# A small protein binder for a hydrogenase surface

This site on a Pseudomonadota hydrogenase (acceptor) poses a mixed chemical problem. Charged groups, nonpolar side chains and exposed backbone lie together, mostly in loops, and a 70-residue binder must cover them without stranding polar groups away from water.

Target: MIEWVSDLAARAQHVLAIGTCSAYGGIVSGGENVTDACGLQFDGDQEGGLLGKDFRAASGLPVINIAGCPTHPGWVLDTLLSLALGALGANDLDAWQRPRFYTEQLVHHGCPRNEFYEFKASAQKPSDLGCLMENLGCQGTQANADCNLRLWHGVGSCVRGGFACISCTEPGFEEPGHPFLETAKIAGIPTGLPLDMPKAWFVALAALSKSATPKRVRENSRSDHPLIAPAIRKSGPK

Starting binder: QKYTIKVLIRKYSNSPTRLVKIFLVDDDGDEYLIMRQPFEVDDPEEDEEFKQMIADFVDFLREVLDAKNN

Modelled complex:
Amino acid sequence: MIEWVSDLAARAQHVLAIGTCSAYGGIVSGGENVTDACGLQFDGDQEGGLLGKDFRAASGLPVINIAGCPTHPGWVLDTLLSLALGALGANDLDAWQRPRFYTEQLVHHGCPRNEFYEFKASAQKPSDLGCLMENLGCQGTQANADCNLRLWHGVGSCVRGGFACISCTEPGFEEPGHPFLETAKIAGIPTGLPLDMPKAWFVALAALSKSATPKRVRENSRSDHPLIAPAIRKSGPK
Amino acid sequence: QKYTIKVLIRKYSNSPTRLVKIFLVDDDGDEYLIMRQPFEVDDPEEDEEFKQMIADFVDFLREVLDAKNN
């Protein structure tokens, strides 16, 4: 098996690893795998994998990882089209060899719940409109994908359906210890906040957001539908 | 509850990307991943800024953990 995969891969013009398991390993399935399962060029977040870090297909490109569990069909199609047009080179892949066109965004960046996120107006249950990060385990600030921009079937995403992002595109997604439908908190701080947020900025934003939260945002965050429409802002007498 | 803060920084052969993983380790030695984030570090000035950013975040976590234990 390994010898055949290596021989076929070396002869192929391009090699695509579709899905998180073929990209990084960490197989949960089957019972047929030995405990050493890995992806084609990565073992979790570490380079190597079945083919080794130096492998290149006949095109000169490394394995192209189109991770996800499941993988968005649009990611696959756009990758294939870019390859066919000669428009995808090594510089169009990120550190885990994923096409940048979908991984240059965070799931958070297109999230319809961003107003609630900004004001820390959190959902308490999956049917609520509020942000899923504080109480329900959303990892959208740490998952590279365009799911909330591209949408599934043109209409939805995990967070639009009330399911927190589980970072399924990321190496290590299948590692144990990530709670589902709850958020681990250290001293009241939800895990998953961006590292690039300065400490002083984070503290100031959190305090200001909660103290300045509009009634509409606060009440709608704990509802499965808008209770209060956005107000028209007017300059008025006092 | 007391936690030790563990930081793992992974580098990649063909990329300026560094993957940062930060764990809290309890008294029993169990590790809890609290942050996993990539950063791009292209030159020595960015490397010094990167190191300072990590140190600042670790100091923030220490202050928060100490406040909870008081």
């Amino acid at each position: 098996m390994i010898e055949w995969v290596s021989d076929l891969a070396a002869r192929a013009q391009h090699v695509l690893a579709i899905g998180t398991c073929s990209a990084y390993g960490g197989i949960v399935s089957g019972g047929e795998n030995v405990t050493d399962a890995c992806g084609l060029q990565f073992d979790g977040d570490q380079e190597g994998g079945l083919l080794g870090k130096d492998f290149r297909a006949a095109s000169g490109l490394p394995v192209i990882n189109i991770a996800g569990c499941p993988t968005h069909p649009g990611w696959v199609l756009d990758t294939l089209l870019s390859l066919a047009l000669g428009a995808l080179g090594a510089n169009d892949l990120d550190a885990w060899q994923r096409p940048r066109f979908y991984t240059e965004q965070l799931v958070h960046h297109g999230c319809p719940r961003n107003e609630f996120y900004e004001f820390k107006a959190s959902a308490q249950k999956p049917s609520d409109l509020g942000c899923l990060m504080e109480n329900l385990g959303c990892q959208g600030t740490q998952a590279n994908a365009d799911c909330n921009l591209r949408l599934w079937h043109g209409v939805g995403s995990c967070v639009r359906g009330g399911f927190a992002c589980i970072s399924c595109t990321e190496p290590g997604f299948e590692e144990p210890g990530h709670p589902f439908l709850e958020t681990a908190k250290i001293a009241g701080i939800p895990t998953g906040l961006p590292l690039d947020m300065p400490k002083a900025w984070f503290v100031a934003l959190a305090a200001l957001s909660k103290s300045a939260t509009p009634k509409r945002v606060r009440e709608n965050s704990r509802s499965d539908h808008p209770l209060i429409a956005p107000a028209i802002r007017k300059s008025g007498p006092k | 509850q007391k936690y030790t803060i563990k930081v793992l920084i992974r580098k990649y052969s063909n990329s300026p990307t560094r993957l940062v993983k930060i764990f809290l380790v309890d008294d029993d030695g169990d590790e809890y991943l609290i942050m996993r984030q990539p950063f791009e570090v292209d030159d020595p000035e960015e490397d010094e800024e990167f190191k300072q950013m990590i140190a600042d975040f670790v100091d923030f976590l220490r202050e928060v953990l100490d406040a909870k234990n008081n």

All structures and binding effects described here are computed, not measured. Each candidate is compared with the reference, the best design so far, and every edit is in the binder.

1. With K21Y and L65F, predicted binding gets worse. On the second strand, K21's salt bridge to target D45 becomes a hydrogen bond, while F65 on the helix reaches target I186 and the pose shifts. The new nonpolar contact may not repay the lost charge pair.

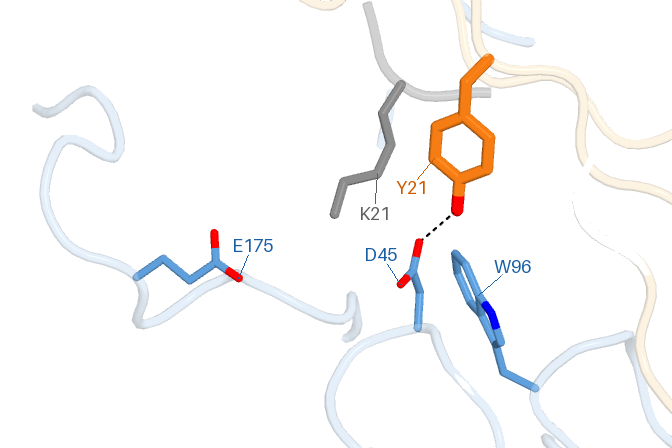
K21Y beside target D45 and W96, with the old side chain gray, the new one orange and target residues blue. Only one of the repeated predictions is pictured each time, with dashes for its possible hydrogen bonds; the text counts only contacts that most of the models share.

2. By the model's reckoning, the R10H, L19T, F60E and K68W variant is a much weaker binder. It finds no reliable placement. Among the contacts at stake are R10's salt bridge to target D45 and F60's packing against target F202, neither of which the replacements seem suited to reproduce.

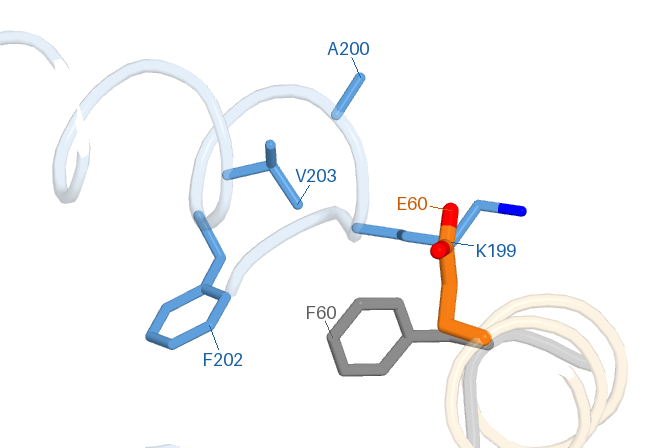
F60E near target K199 and F202, with the variant laid onto the earlier design's pose.

3. Once F57L and V64S are introduced, the binder is predicted to be neither tighter nor weaker. The two helix positions still touch target L195 and I189, respectively, which suggests that these smaller side chains suffice.

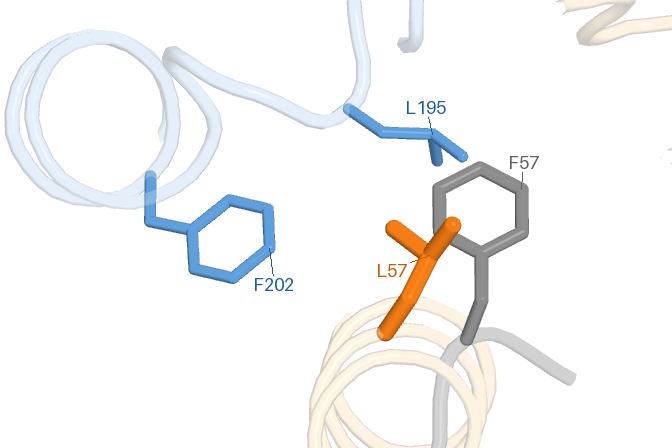
F57L with target L195 and F202.

4. When it comes to K11Y and M35A, modelled binding gets much better, and this candidate becomes the reference. Loop residue Y11 makes no lasting contact. On the third strand, alanine only grazes target L195, where methionine packed, while binder I22 now meets L195 and T17 meets target W96. Less bulk may let the sheet settle closer, although neither edit is tested alone.

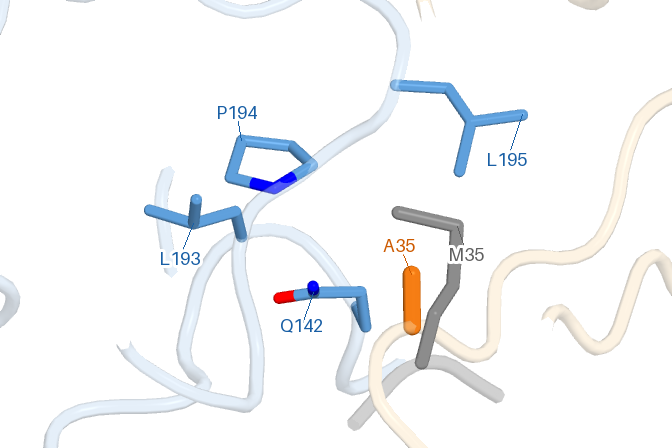
M35A with target L193, P194 and L195.

5. The model rates the R10A and V20L variant a far weaker binder. Alanine gives up the first strand's salt bridge to target D45, and L20 loses valine's contact with target L195. The pose shifts and binder Y12 sheds several contacts, as might be expected if R10 helps anchor this end.

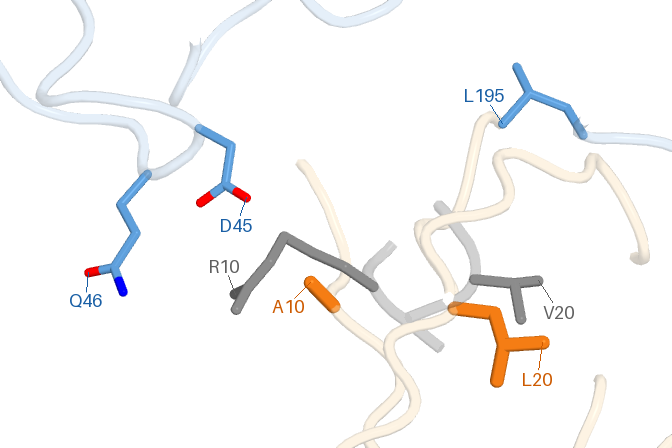
R10A and V20L with target D45, Q46 and L195.

6. Introducing L19R and A35Y makes predicted binding much weaker. R19, on the second strand, adds salt bridges to target D45 and E170, yet Y35 only brushes the target and binder Y12 and T17 lose packing. Renewed bulk at 35, or the cost of stripping water from arginine, may outweigh the new pairs.

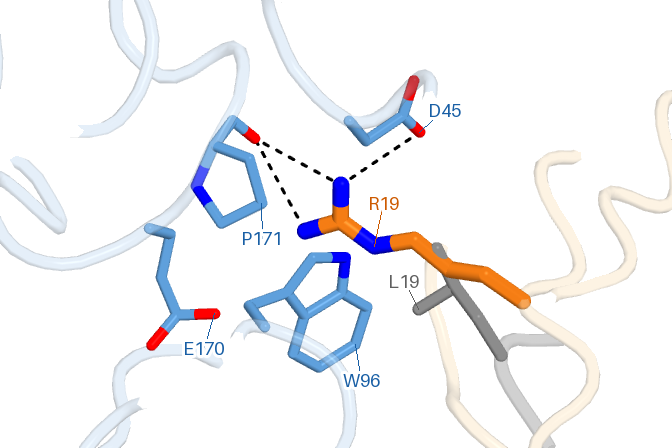
L19R with target D45, W96, E170 and P171.

7. With L19I, F60Y, E63S and A67S, computed binding falls sharply. I19 trades target D45 for W96. On the helix, Y60 keeps target M197 and F202 but loses L193, L205 and A206, while neither serine holds a contact. A hydroxyl plausibly suits this nonpolar patch poorly.

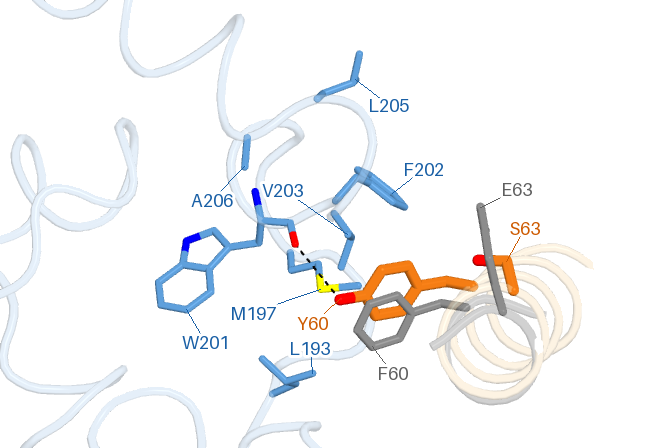
F60Y and E63S with target L193, M197, F202, L205 and A206.

8. The L19I, I22R, M53I and E63D variant is modelled as a far weaker binder. No dependable pose emerges. Binder I22 and M53 both lie against target L195 in the reference, so a charge at 22 is one suspect among the four edits.

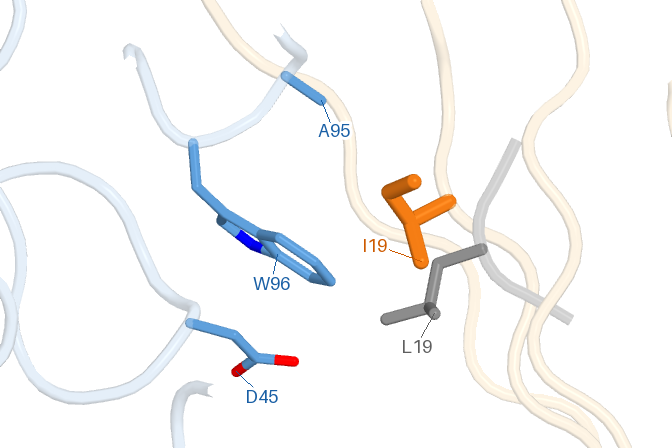
L19I with target D45, A95 and W96.

9. Once L33N, D56M, F57M and L61G are in place, the expected affinity is much lower. The pose shifts, and M56 finds target P198, but position 57 leaves target L193 and L195, and 61 leaves I189. Binder I34 also loses its backbone hydrogen bond to target G192. Glycine may additionally destabilize the helix.

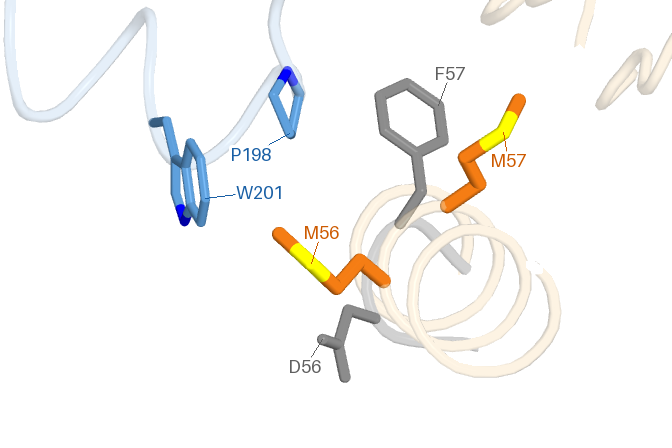
F57M and D56M near target P198 and W201, with the old binder laid onto the new pose.

10. For V20I, Y32H, A35E and E63T, predicted binding gets far worse. E35 gains a salt bridge to target K199, and H32 stays against target I186. However, binder positions 20 and 22 lose target L195, and 63 loses A206. The charge pair appears a poor exchange for that packing.

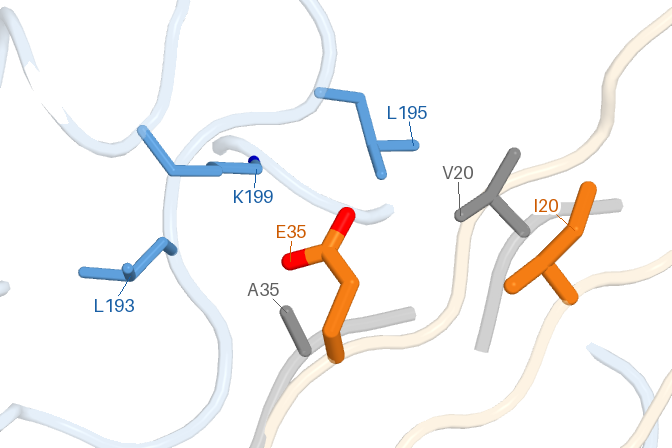
A35E and V20I with target L193, L195 and K199.

11. By the model's estimate, the L19P, I34L, R36N and K68I variant binds much more weakly. It has no trustworthy pose. Proline removes a backbone hydrogen-bond donor from the second strand, and I34L alters a residue resting on target I186, I189 and T191. Either could contribute.

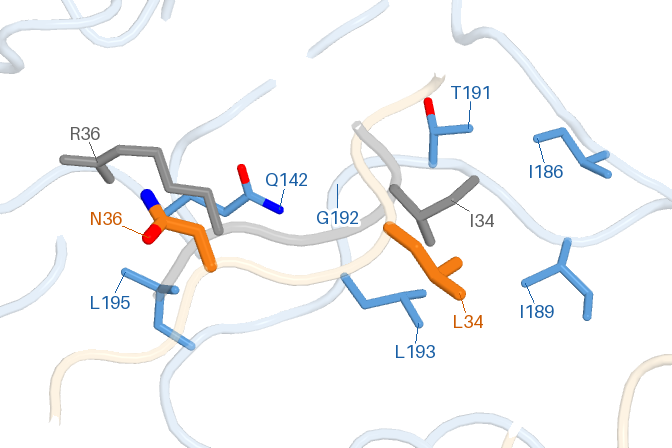
I34L and R36N with target Q142, I186, I189, T191 and G192.

12. With S13D, P38K, F39R and D47N introduced, the binder is predicted to be tighter, and it becomes the reference. Loop residue D13 exchanges hydrogen bonds to target E47 for a salt bridge to target K53. On the third strand, K38 keeps target W96, pairs with E170 and hydrogen-bonds to Q142 and N144, while R39 leaves target L195 to pair with D196. N47 makes no stable contact, and binder I34 adds a backbone bond to target L193. These gains seem to outweigh the like charges now facing target E47 and R98.

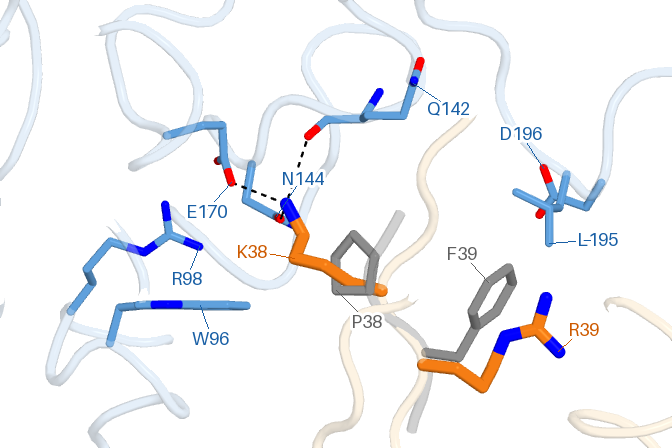
P38K and F39R with target W96, R98, Q142, N144, E170 and D196.

13. In the case of I34F and R39H, modelled binding gets much worse. F34 touches more target residues but loses the backbone bond to L193, and mostly uncharged H39 forfeits the salt bridge to target D196. The larger ring may disturb the third strand's fit.

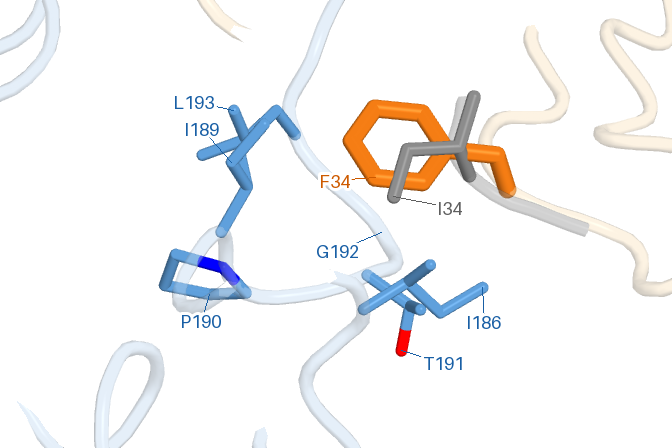
I34F with target I186, I189, P190, T191, G192 and L193.

14. The model judges the L33E and E63Y variant about as good as the reference, which stands. On the third strand, E33 approaches the like charge of target E175, while Y63 on the helix gains packing against target A206 and L208. The two effects may cancel, or both may be small.

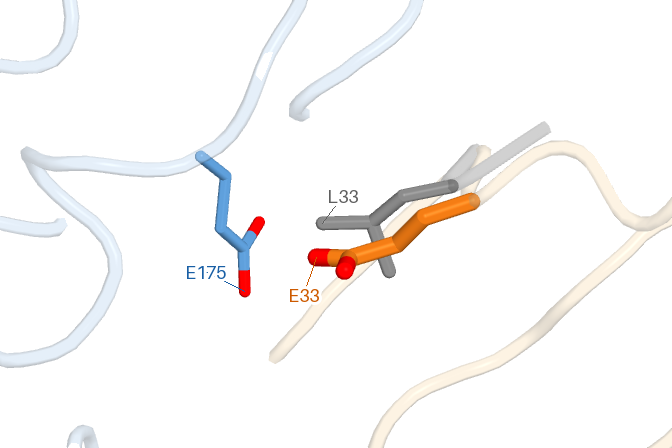
L33E with target E175.

15. Once V20I, A35V, R36P and E63A are made, predicted binding weakens. Proline loses R36's hydrogen bonds to target Q139 and S167 and its backbone bond to L193. V35 reaches target L195, but binder positions 20 and 22 let go of it. Interrupted backbone pairing is one likely cost.

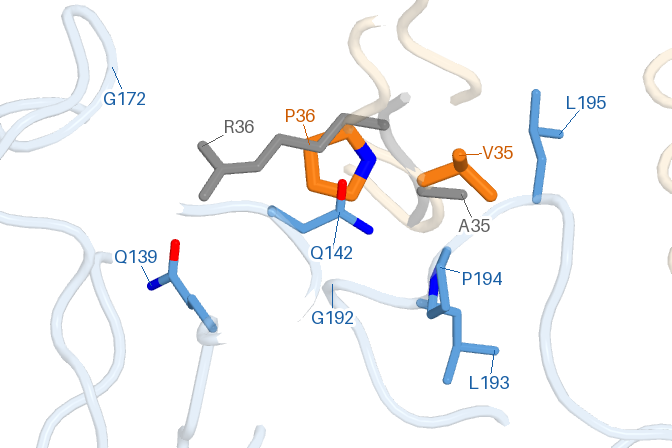
R36P and A35V with target Q139, Q142, L193 and L195.

16. With Y12S, S15L, Y32F and I34Q, computed binding gets worse. L15 and F32 keep their partners, and Q34 adds hydrogen bonds to the backbone of target I189 and P190. In the loop, S12 loses all of tyrosine's contacts with target D45, E47 and W96, probably because serine is too short.

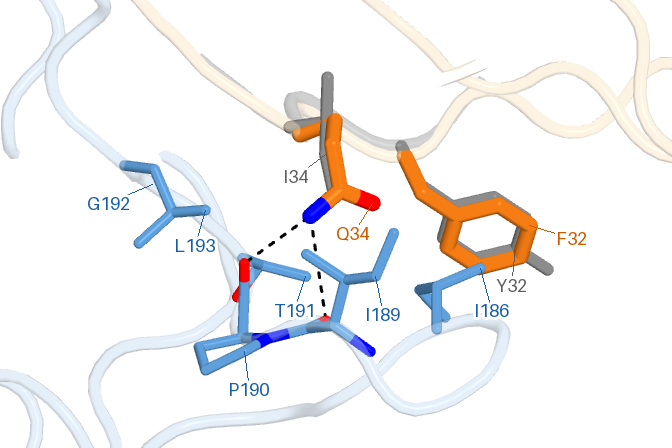
I34Q and Y32F with target I186, I189, P190 and T191.

17. By the model's account, the R36M and Q37W variant is a far weaker binder. The new side chains still rest on target Q142 and L195, but the hydrogen bonds from both positions vanish, as does binder R39's salt bridge to target D196. Packing alone appears unable to replace this polar network.

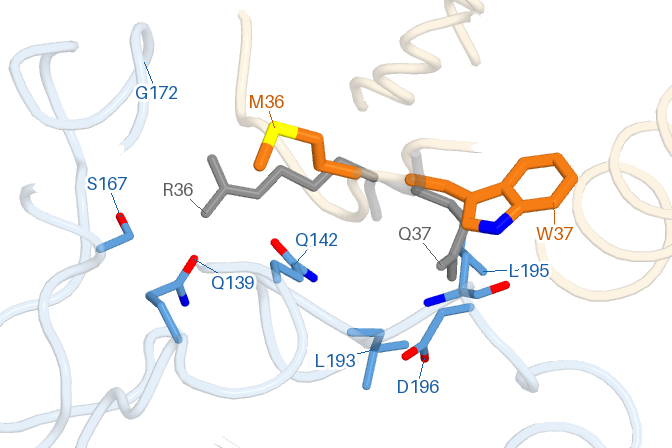
R36M and Q37W with target Q139, Q142, S167, L195 and D196.

The best design is candidate 12, which carries K11Y, S13D, M35A, P38K, F39R and D47N. It is predicted to bind far better than the start, with a confidently modelled interface.

Final binder: QKYTIKVLIRYYDNSPTRLVKIFLVDDDGDEYLIARQKREVDDPEENEEFKQMIADFVDFLREVLDAKNN

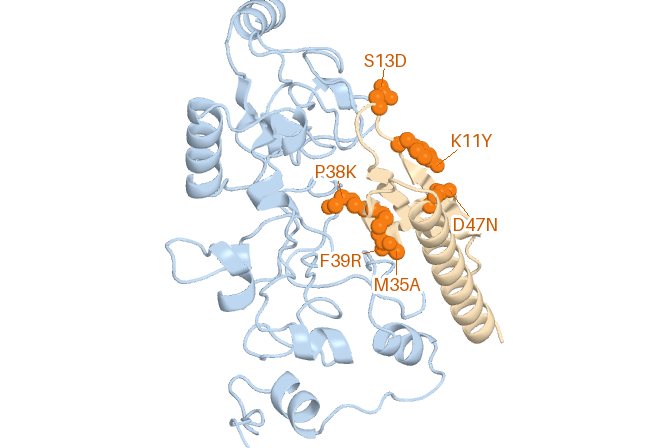
The final complex, with the target pale blue, the binder pale orange and side chains that differ from the start as orange spheres.

Since the edits come in groups, preferences at single positions remain inferences. The predictions favor positive binder residues at 10 and 21 for target D45, and tyrosine at 12 against target E47 and W96. Along the third strand, they favor isoleucine at 34, a small residue at 35 and backbone bonds to target G192 and L193. Hydrogen-bonding R36 and Q37 follow, then positive residues at 38 and 39 for target E170 and D196. Nonpolar binder residues V20, I22, M53 and F57 cover target L195, and F60 covers the patch around target F202.

The predictions weigh against bulk at binder position 35, proline within these strands, polar groups at 60 and replacement of L19. On this surface, extra salt bridges seem to help only when the surrounding packing and backbone pairing survive.